Student: The binder covers a mixed surface of helices and loops on a DUF169 domain-containing protein from Methanobrevibacter. It is a minibinder of 91 residues.

The target sequence is: MSSLETNQEYSKILEDNVKLTCKAVAVKLLASEEELPEGYDLIDEKVRHCEMIRKASYGEKFYSTIEQQSCLGGAGAIGLRDMPPKLASGEKYFELGRFKDLKTAKAATEKLSIIKERYWGIVYSPLDEATFKPDVVLIITEPVGGMKLAQTIVYSSGDKVRPNFAGIQSLCGDALANPFITGGVNFTLGCDGSRNAADIKDNEMTIGISGEKLEEVISNLQAI

The starting binder is: GPRLVRLQPDIVVDADDYSDQDLAEHLQGVMRKHGVPPEIVSLANAKRLTPESLDALEAAFRRLGREGGPAAAAEAAAALSVVDELRRRRQ

The predicted pose of the binder on its target:
Amino acid sequence: MSSLETNQEYSKILEDNVKLTCKAVAVKLLASEEELPEGYDLIDEKVRHCEMIRKASYGEKFYSTIEQQSCLGGAGAIGLRDMPPKLASGEKYFELGRFKDLKTAKAATEKLSIIKERYWGIVYSPLDEATFKPDVVLIITEPVGGMKLAQTIVYSSGDKVRPNFAGIQSLCGDALANPFITGGVNFTLGCDGSRNAADIKDNEMTIGISGEKLEEVISNLQAI
Amino acid sequence: GPRLVRLQPDIVVDADDYSDQDLAEHLQGVMRKHGVPPEIVSLANAKRLTPESLDALEAAFRRLGREGGPAAAAEAAAALSVVDELRRRRQ
């Protein structure tokens, strides 16, 4: 079965069983231009990673290199560049008033999920149009959809969901970098930047699912 | 020397280290902290800054400075420095 056929099947199962507000999004980090699947054009504007996710959730498909990424913190989280030094140190967040003091900002930034490996680019697609095996699937949904996915995740383990987020670097760090690194699933409520720039509605949250975990999540979703 | 912008009452930084998005999101944070109406907060969007929206933001921070307590007044003054920087970038 082709990657496209598998992804179409998974997308339909998600749509039938989880209250989605838009398309599930597949992403793949590209080590080089040679890894770029056919049929994906370079995005024709410079925008944030979170905006690229929203565009794909509304049906667009494309790829980006660092040159089209307007949010350097987001690009740093997903492995397209080094994290800017003042961001990595916590200084920028402290200077912008996001944390009580520099020590707190440092502690918070050290806990951010950041892909250490470097990638040439990233391809974004609605899951049902993805001709590639996803590295991560991102799902924007309402809290009831989040509840369903939580039940799905714990169905075979009997564990609890332990979300890892702090209201900063949400769609880049929490929903992409974290599941990519852990091979698991993470939930995030978003951040001010993504909600404003990427049209994340008040009643929406995001879940990131590693490609390694996707088959299990789909199987569990069908069983409950 | 470097062009300076005041992000907080006691913090002055090099403007070139901060993108329009950084500055706009900072202004949103100040406004939300002080209960500024959401429709005004939304004007601090880097992709939609116009002379009119910058004027409205300036007015909101001047109002905050007049009607808020001493802490709000200090933060409003710093925020006006940020509005001025965003205005300068669009000239």

Tutor: Every structure and outcome here is computed, and none rests on a binding measurement. Each variant is compared with the parent sequence, the best design up to that point.

Student: In the binder's loops, Tyr18 hydrogen-bonds to target Lys86 and Glu95 and rests against Lys92, Glu95 and Leu96, while Lys47 forms a salt bridge with target Glu51. Does Tyr18Lys + Lys47Tyr cost us binding?

Tutor: Yes, the predicted loss is large. No reliable bound structure emerges, so I cannot describe new contacts. Losing either the ring or the salt bridge could be responsible.

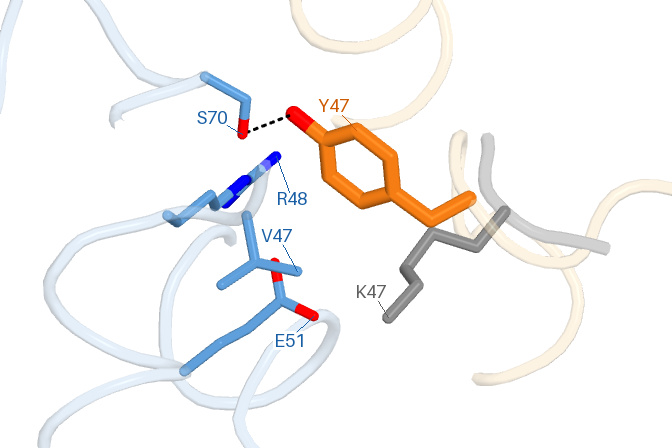
Lys47Tyr beside target Val47, Arg48, Glu51 and Ser70, with the old side chain gray, the new one orange and target residues blue. These views use one predicted model apiece and draw its polar contacts as dashes; the discussion ignores those that don't recur across predictions.

Student: In the binder's first helix, Asp22 pairs with target Lys92, and His26 touches target Leu96 and hydrogen-bonds to its backbone. Does Asp22Gln + His26Leu leave affinity intact?

Tutor: No, predicted affinity drops sharply, and the model cannot place the binder with confidence. Glutamine lacks the charge and leucine's side chain cannot hydrogen-bond, so either may contribute.

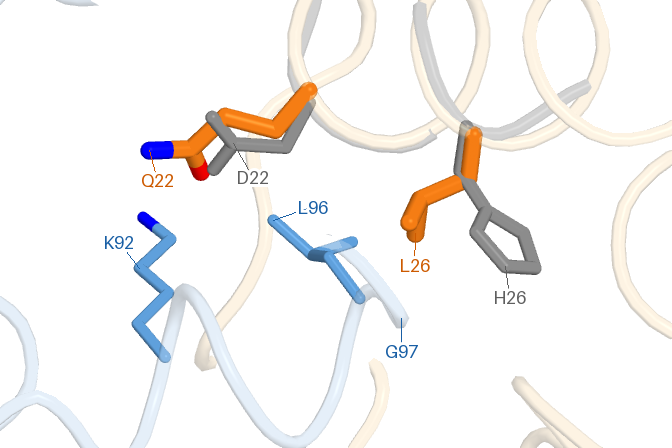
Asp22Gln + His26Leu, overlaid on the parent's pose, near target Lys92, Leu96 and Gly97.

Student: On that helix, Gln21 hydrogen-bonds to target Arg48 and Glu25 forms a salt bridge with it. How would you categorise Gln21Asp + Glu25Asp?

Tutor: Affinity-enhancing, by prediction, and it becomes the parent sequence. Both aspartates form salt bridges with Arg48. A second negative charge plausibly suits that arginine, though neither mutation is tested alone.

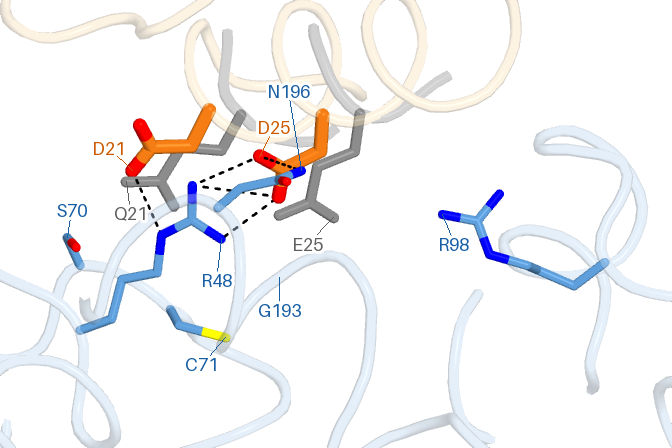
Gln21Asp + Glu25Asp with target Arg48, Ser70 and Asn196.

Student: Binder Asp22 still pairs with target Lys92, and Arg32, further along the helix, now hydrogen-bonds to target Asn196. Is there a cost to Asp22Gly + Arg32Glu?

Tutor: Yes, a heavy one is predicted, with no dependable pose. Glycine removes a salt bridge and can loosen a helix, while glutamate would put negative charge near target Asp192. Either could explain it.

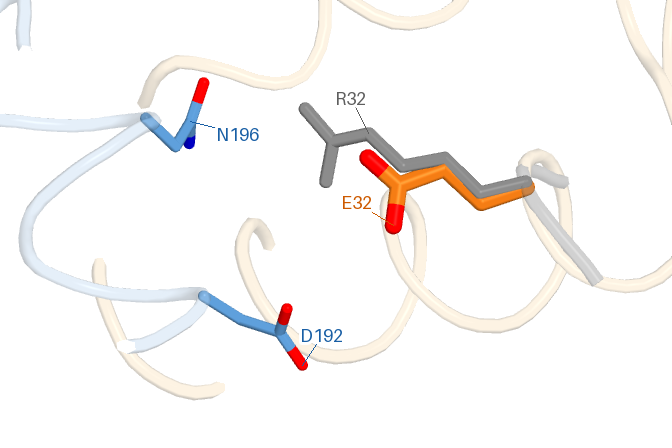
Arg32Glu with target Asp192 and Asn196.

Student: Gly29, in the same binder helix, has no lasting contact with the target. Is affinity intact after Gly29Arg?

Tutor: Predicted affinity actually increases, and this becomes the parent sequence. Arg29 forms a salt bridge with target Asp192, hydrogen-bonds to the Gly97 backbone and lies against Arg98 despite their like charges. The gain may come from filling unused space and steadying the helix as much as from charge.

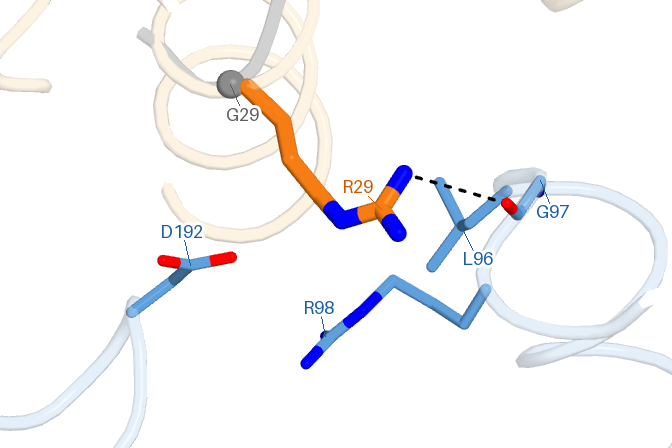
Gly29Arg among target Leu96, Gly97, Arg98 and Asp192.

Student: In this parent, binder Lys47 only grazes target Val47 and Glu51. Which category fits Lys47Glu?

Tutor: Affinity-reducing in the prediction, so the lysine stays. Glu47 sits close to target Glu51, and binder Arg32 loses its salt bridge to Asp192. Repulsion between the glutamates is a likely cause: even a marginal contact can care about charge.

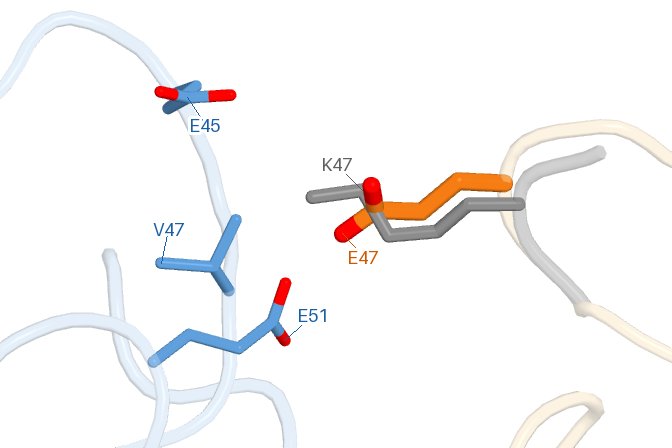
Lys47Glu near target Glu45, Val47 and Glu51.

Student: Binder Asp21 pairs with target Arg48, and Arg29 reaches target Gly97, Arg98 and Asp192. Do we lose binding with Asp21Leu + Arg29Val?

Tutor: No, predicted binding holds about level, and the parent is retained. Leu21 rests against target Arg48 and Ser70, and Val29 against Arg98 and Asp192. Nonpolar contact apparently can replace these salt bridges, although a gain at one position could mask a loss at the other.

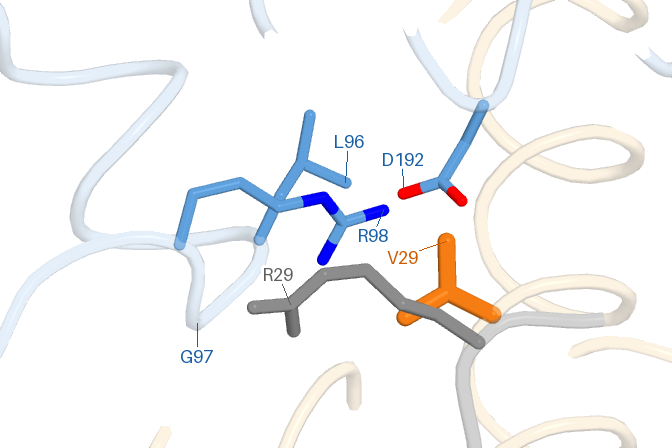
Arg29Val with target Leu96, Gly97, Arg98 and Asp192.

Student: Binder Asp25 pairs with target Arg48 and hydrogen-bonds to Asn196, and Arg29 has the same partners as before. Does affinity survive Asp25Asn + Arg29Lys?

Tutor: No, it falls steeply in the model. Asn25 keeps the bond to Asn196 but loses the Arg48 salt bridge. Lys29 still meets Gly97 and Arg98, but no longer pairs with Asp192. The valine variant tolerates losing that pairing, so I suspect the missing charge at 25, without being able to isolate it.

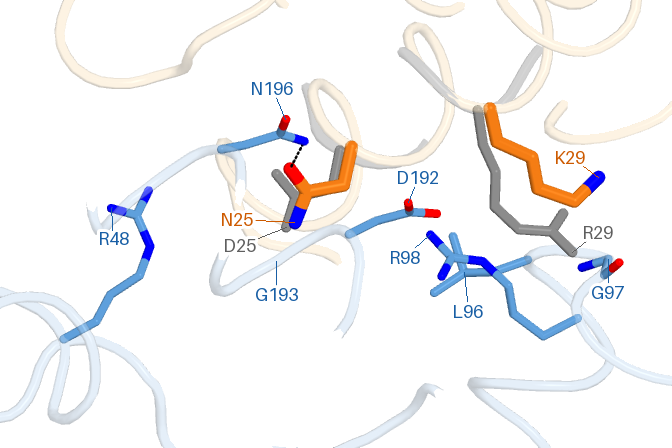
Asp25Asn + Arg29Lys with target Arg48, Gly97, Arg98, Asp192 and Asn196.

Student: Binder Arg32 pairs with target Asp192 and hydrogen-bonds to Asn196, while Lys47 brushes target Val47 and Glu51. How do you classify Arg32His + Lys47Asn?

Tutor: Affinity-reducing, as computed. Asn47 hydrogen-bonds to Glu51, but His32 has no stable partner, and binder Asp25 loses its bond to Asn196. Histidine may be too short, and both mutations give up positive charge near target acids.

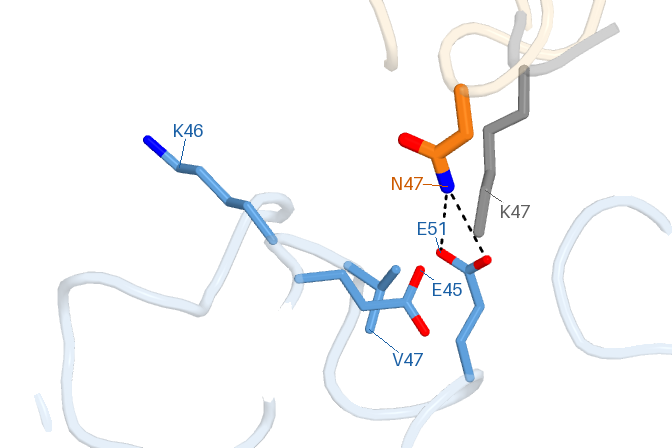
Lys47Asn near target Glu45, Lys46, Val47 and Glu51.

Student: Gln8, on the binder's first strand, hydrogen-bonds to the backbone of target Phe94 and Glu95. Does Gln8Thr cost anything?

Tutor: Yes, predicted binding weakens. Thr8 only skims Glu95, and binder His26 and Arg32 lose their bonds to the Leu96 backbone and Asp192, respectively. Threonine is polar but probably too short to reach the backbone as glutamine does.

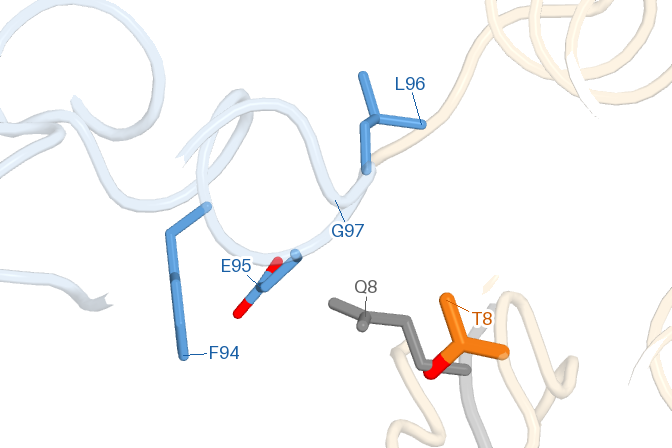
Gln8Thr beside target Phe94, Glu95, Leu96 and Gly97.

Student: In the binder's first helix, Gln28 touches and hydrogen-bonds to target Asn196, and Arg29 contacts target Gly97, Arg98 and Asp192. Does Gln28Phe + Arg29Met preserve affinity?

Tutor: It raises predicted affinity, giving a new parent sequence. Phe28 lies across target Asp192, Arg195 and Asn196, and Met29 against Arg98 and Asp192. Binder Arg32 trades Asp192 and Asn196 for a salt bridge with Asp202, and the backbone of binder Ala44 bonds to Asn196. Polar residues evidently offer carbon surfaces for nonpolar groups to cover, and removing the like charge beside Arg98 may help. The credit belongs to the pair.

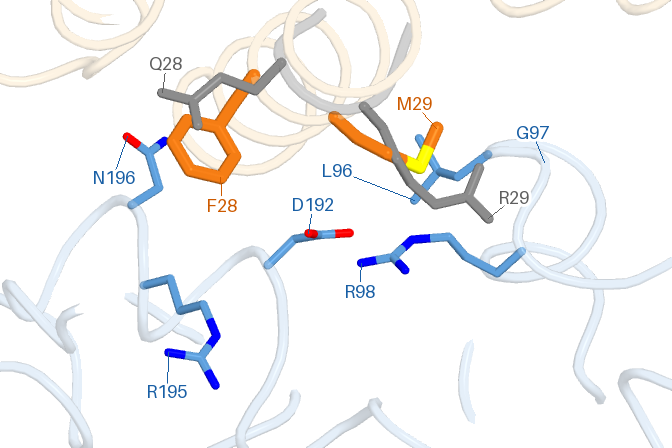
Gln28Phe + Arg29Met with target Arg98, Asp192, Arg195 and Asn196.

Student: Binder Gln8 bonds to the backbone of target Phe94 and Glu95 and now touches Gly97 too. What category is Gln8Gly?

Tutor: Strongly affinity-reducing, by prediction. Gly8 makes no persistent contact. Binder Ile11 also loses target Phe94, Phe28 loses Arg195, and Ala44 loses Asn196. Together with the threonine result, this suggests that glutamine's long reach and amide help seat the whole binder.

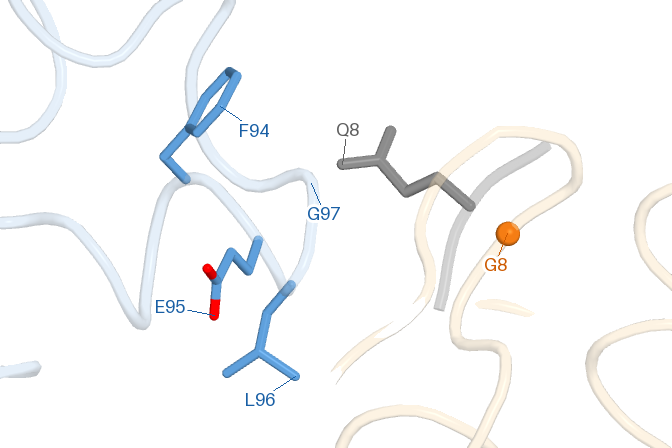
Gln8Gly beside target Phe94, Glu95, Leu96 and Gly97.

Student: Binder Tyr18 rests on target Lys92 and Leu96 and hydrogen-bonds to Glu95. Asp21 pairs with target Arg48 and bonds to Ser70. Is binding sacrificed with Tyr18Ile + Asp21Tyr?

Tutor: Yes, the model shows a large loss. Ile18 hardly reaches Leu96, and neighbouring binder Asp17 loses its bonds to Lys86 and Lys92. Tyr21 contacts Arg48 and Ser70, as leucine does in the variant that holds level. That points toward position 18, though tyrosine's bulk at 21 could also matter.

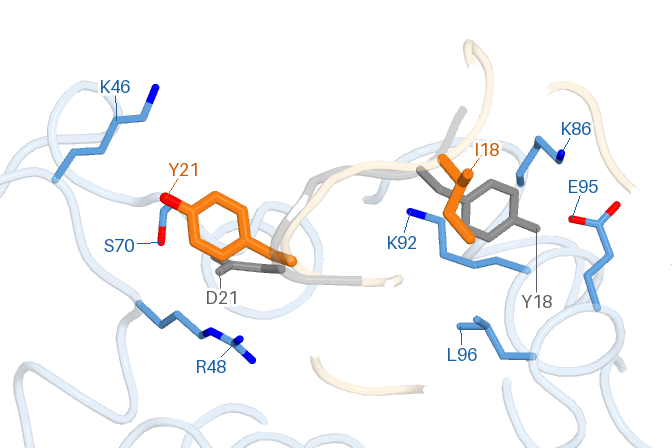
Tyr18Ile + Asp21Tyr with target Arg48, Ser70, Lys86, Lys92, Glu95 and Leu96.

Student: Binder Asp17, in a loop, pairs with target Lys86 and bonds through its backbone to Lys92. Phe28 covers target Asp192, Arg195 and Asn196. Does Asp17Glu + Phe28Gln keep affinity intact?

Tutor: No, predicted affinity drops. Glu17 keeps the salt bridge but loses the backbone bond. Gln28 returns to Asn196 alone, Arg32 reverts to its earlier partners, and Met29 and Ala44 lose their contacts with Asp192 and Asn196, respectively. This fits a useful role for the ring, but Glu17 may share the blame.

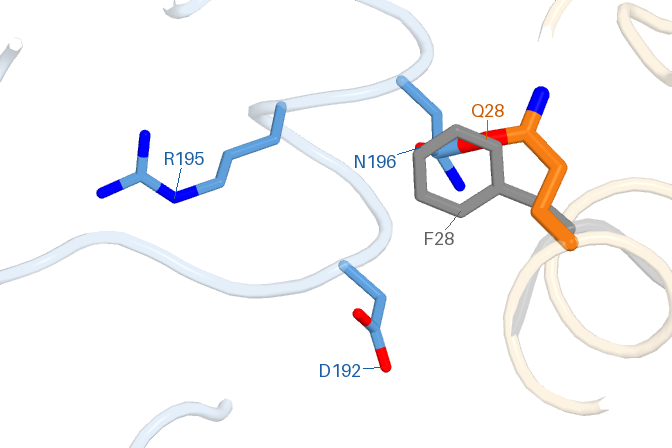
Phe28Gln with target Asp192, Arg195 and Asn196.

Student: Binder Phe28 covers that same patch, and Lys47 forms a salt bridge with target Glu51 in this parent. Where does Phe28His + Lys47Tyr fall?

Tutor: Affinity-reducing, by a wide predicted margin. His28 touches only Asn196, and Tyr47 just brushes Glu51 and Ala197. Reduced coverage at 28 and lost charge at 47 are both plausible causes.

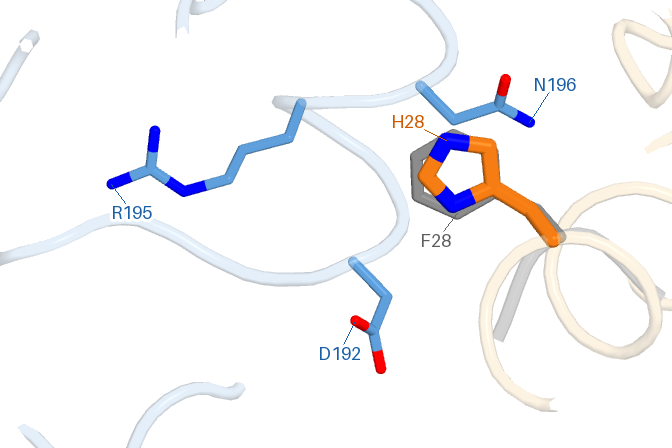
Phe28His with target Asp192, Arg195 and Asn196.

Student: Which design comes out best overall?

Tutor: The one carrying Gln21Asp + Glu25Asp + Gln28Phe + Gly29Met relative to the start. It is predicted to bind far better, with a confidently modelled interface.

Its sequence is: GPRLVRLQPDIVVDADDYSDDDLADHLFMVMRKHGVPPEIVSLANAKRLTPESLDALEAAFRRLGREGGPAAAAEAAAALSVVDELRRRRQ

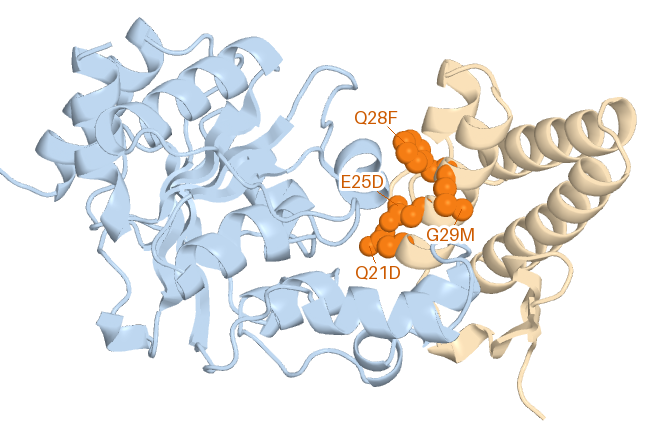
The final complex, with the target pale blue, the binder pale orange and side chains that differ from the start as orange spheres.

Student: So what does this target want from a binder?

Tutor: Along target Phe94 to Gly97, the predictions favor glutamine at binder position 8 to reach the backbone, with Leu7, Ile11 and Val13 packed alongside. Tyr18 and His26 combine packing with hydrogen bonds there, though their support comes only from paired mutations.

They favor acids at binder positions 17, 22 and 25, facing target Lys86, Lys92 and Arg48, and positive side chains at 32 and 47, facing target Asp202 or Asp192 and Glu51. Position 21 suits aspartate but appears more tolerant. Over target Arg98, Asp192, Arg195 and Asn196, they favor nonpolar coverage from phenylalanine at 28 and methionine at 29.

The clearest things to avoid, on these predictions, are a shortened side chain at 8, an acid at 47 and a bare glycine at 29. Less certainly, avoid removing the ring at 18, neutralising 22 or 25, putting a polar residue at 28, or giving up the arginine at 32.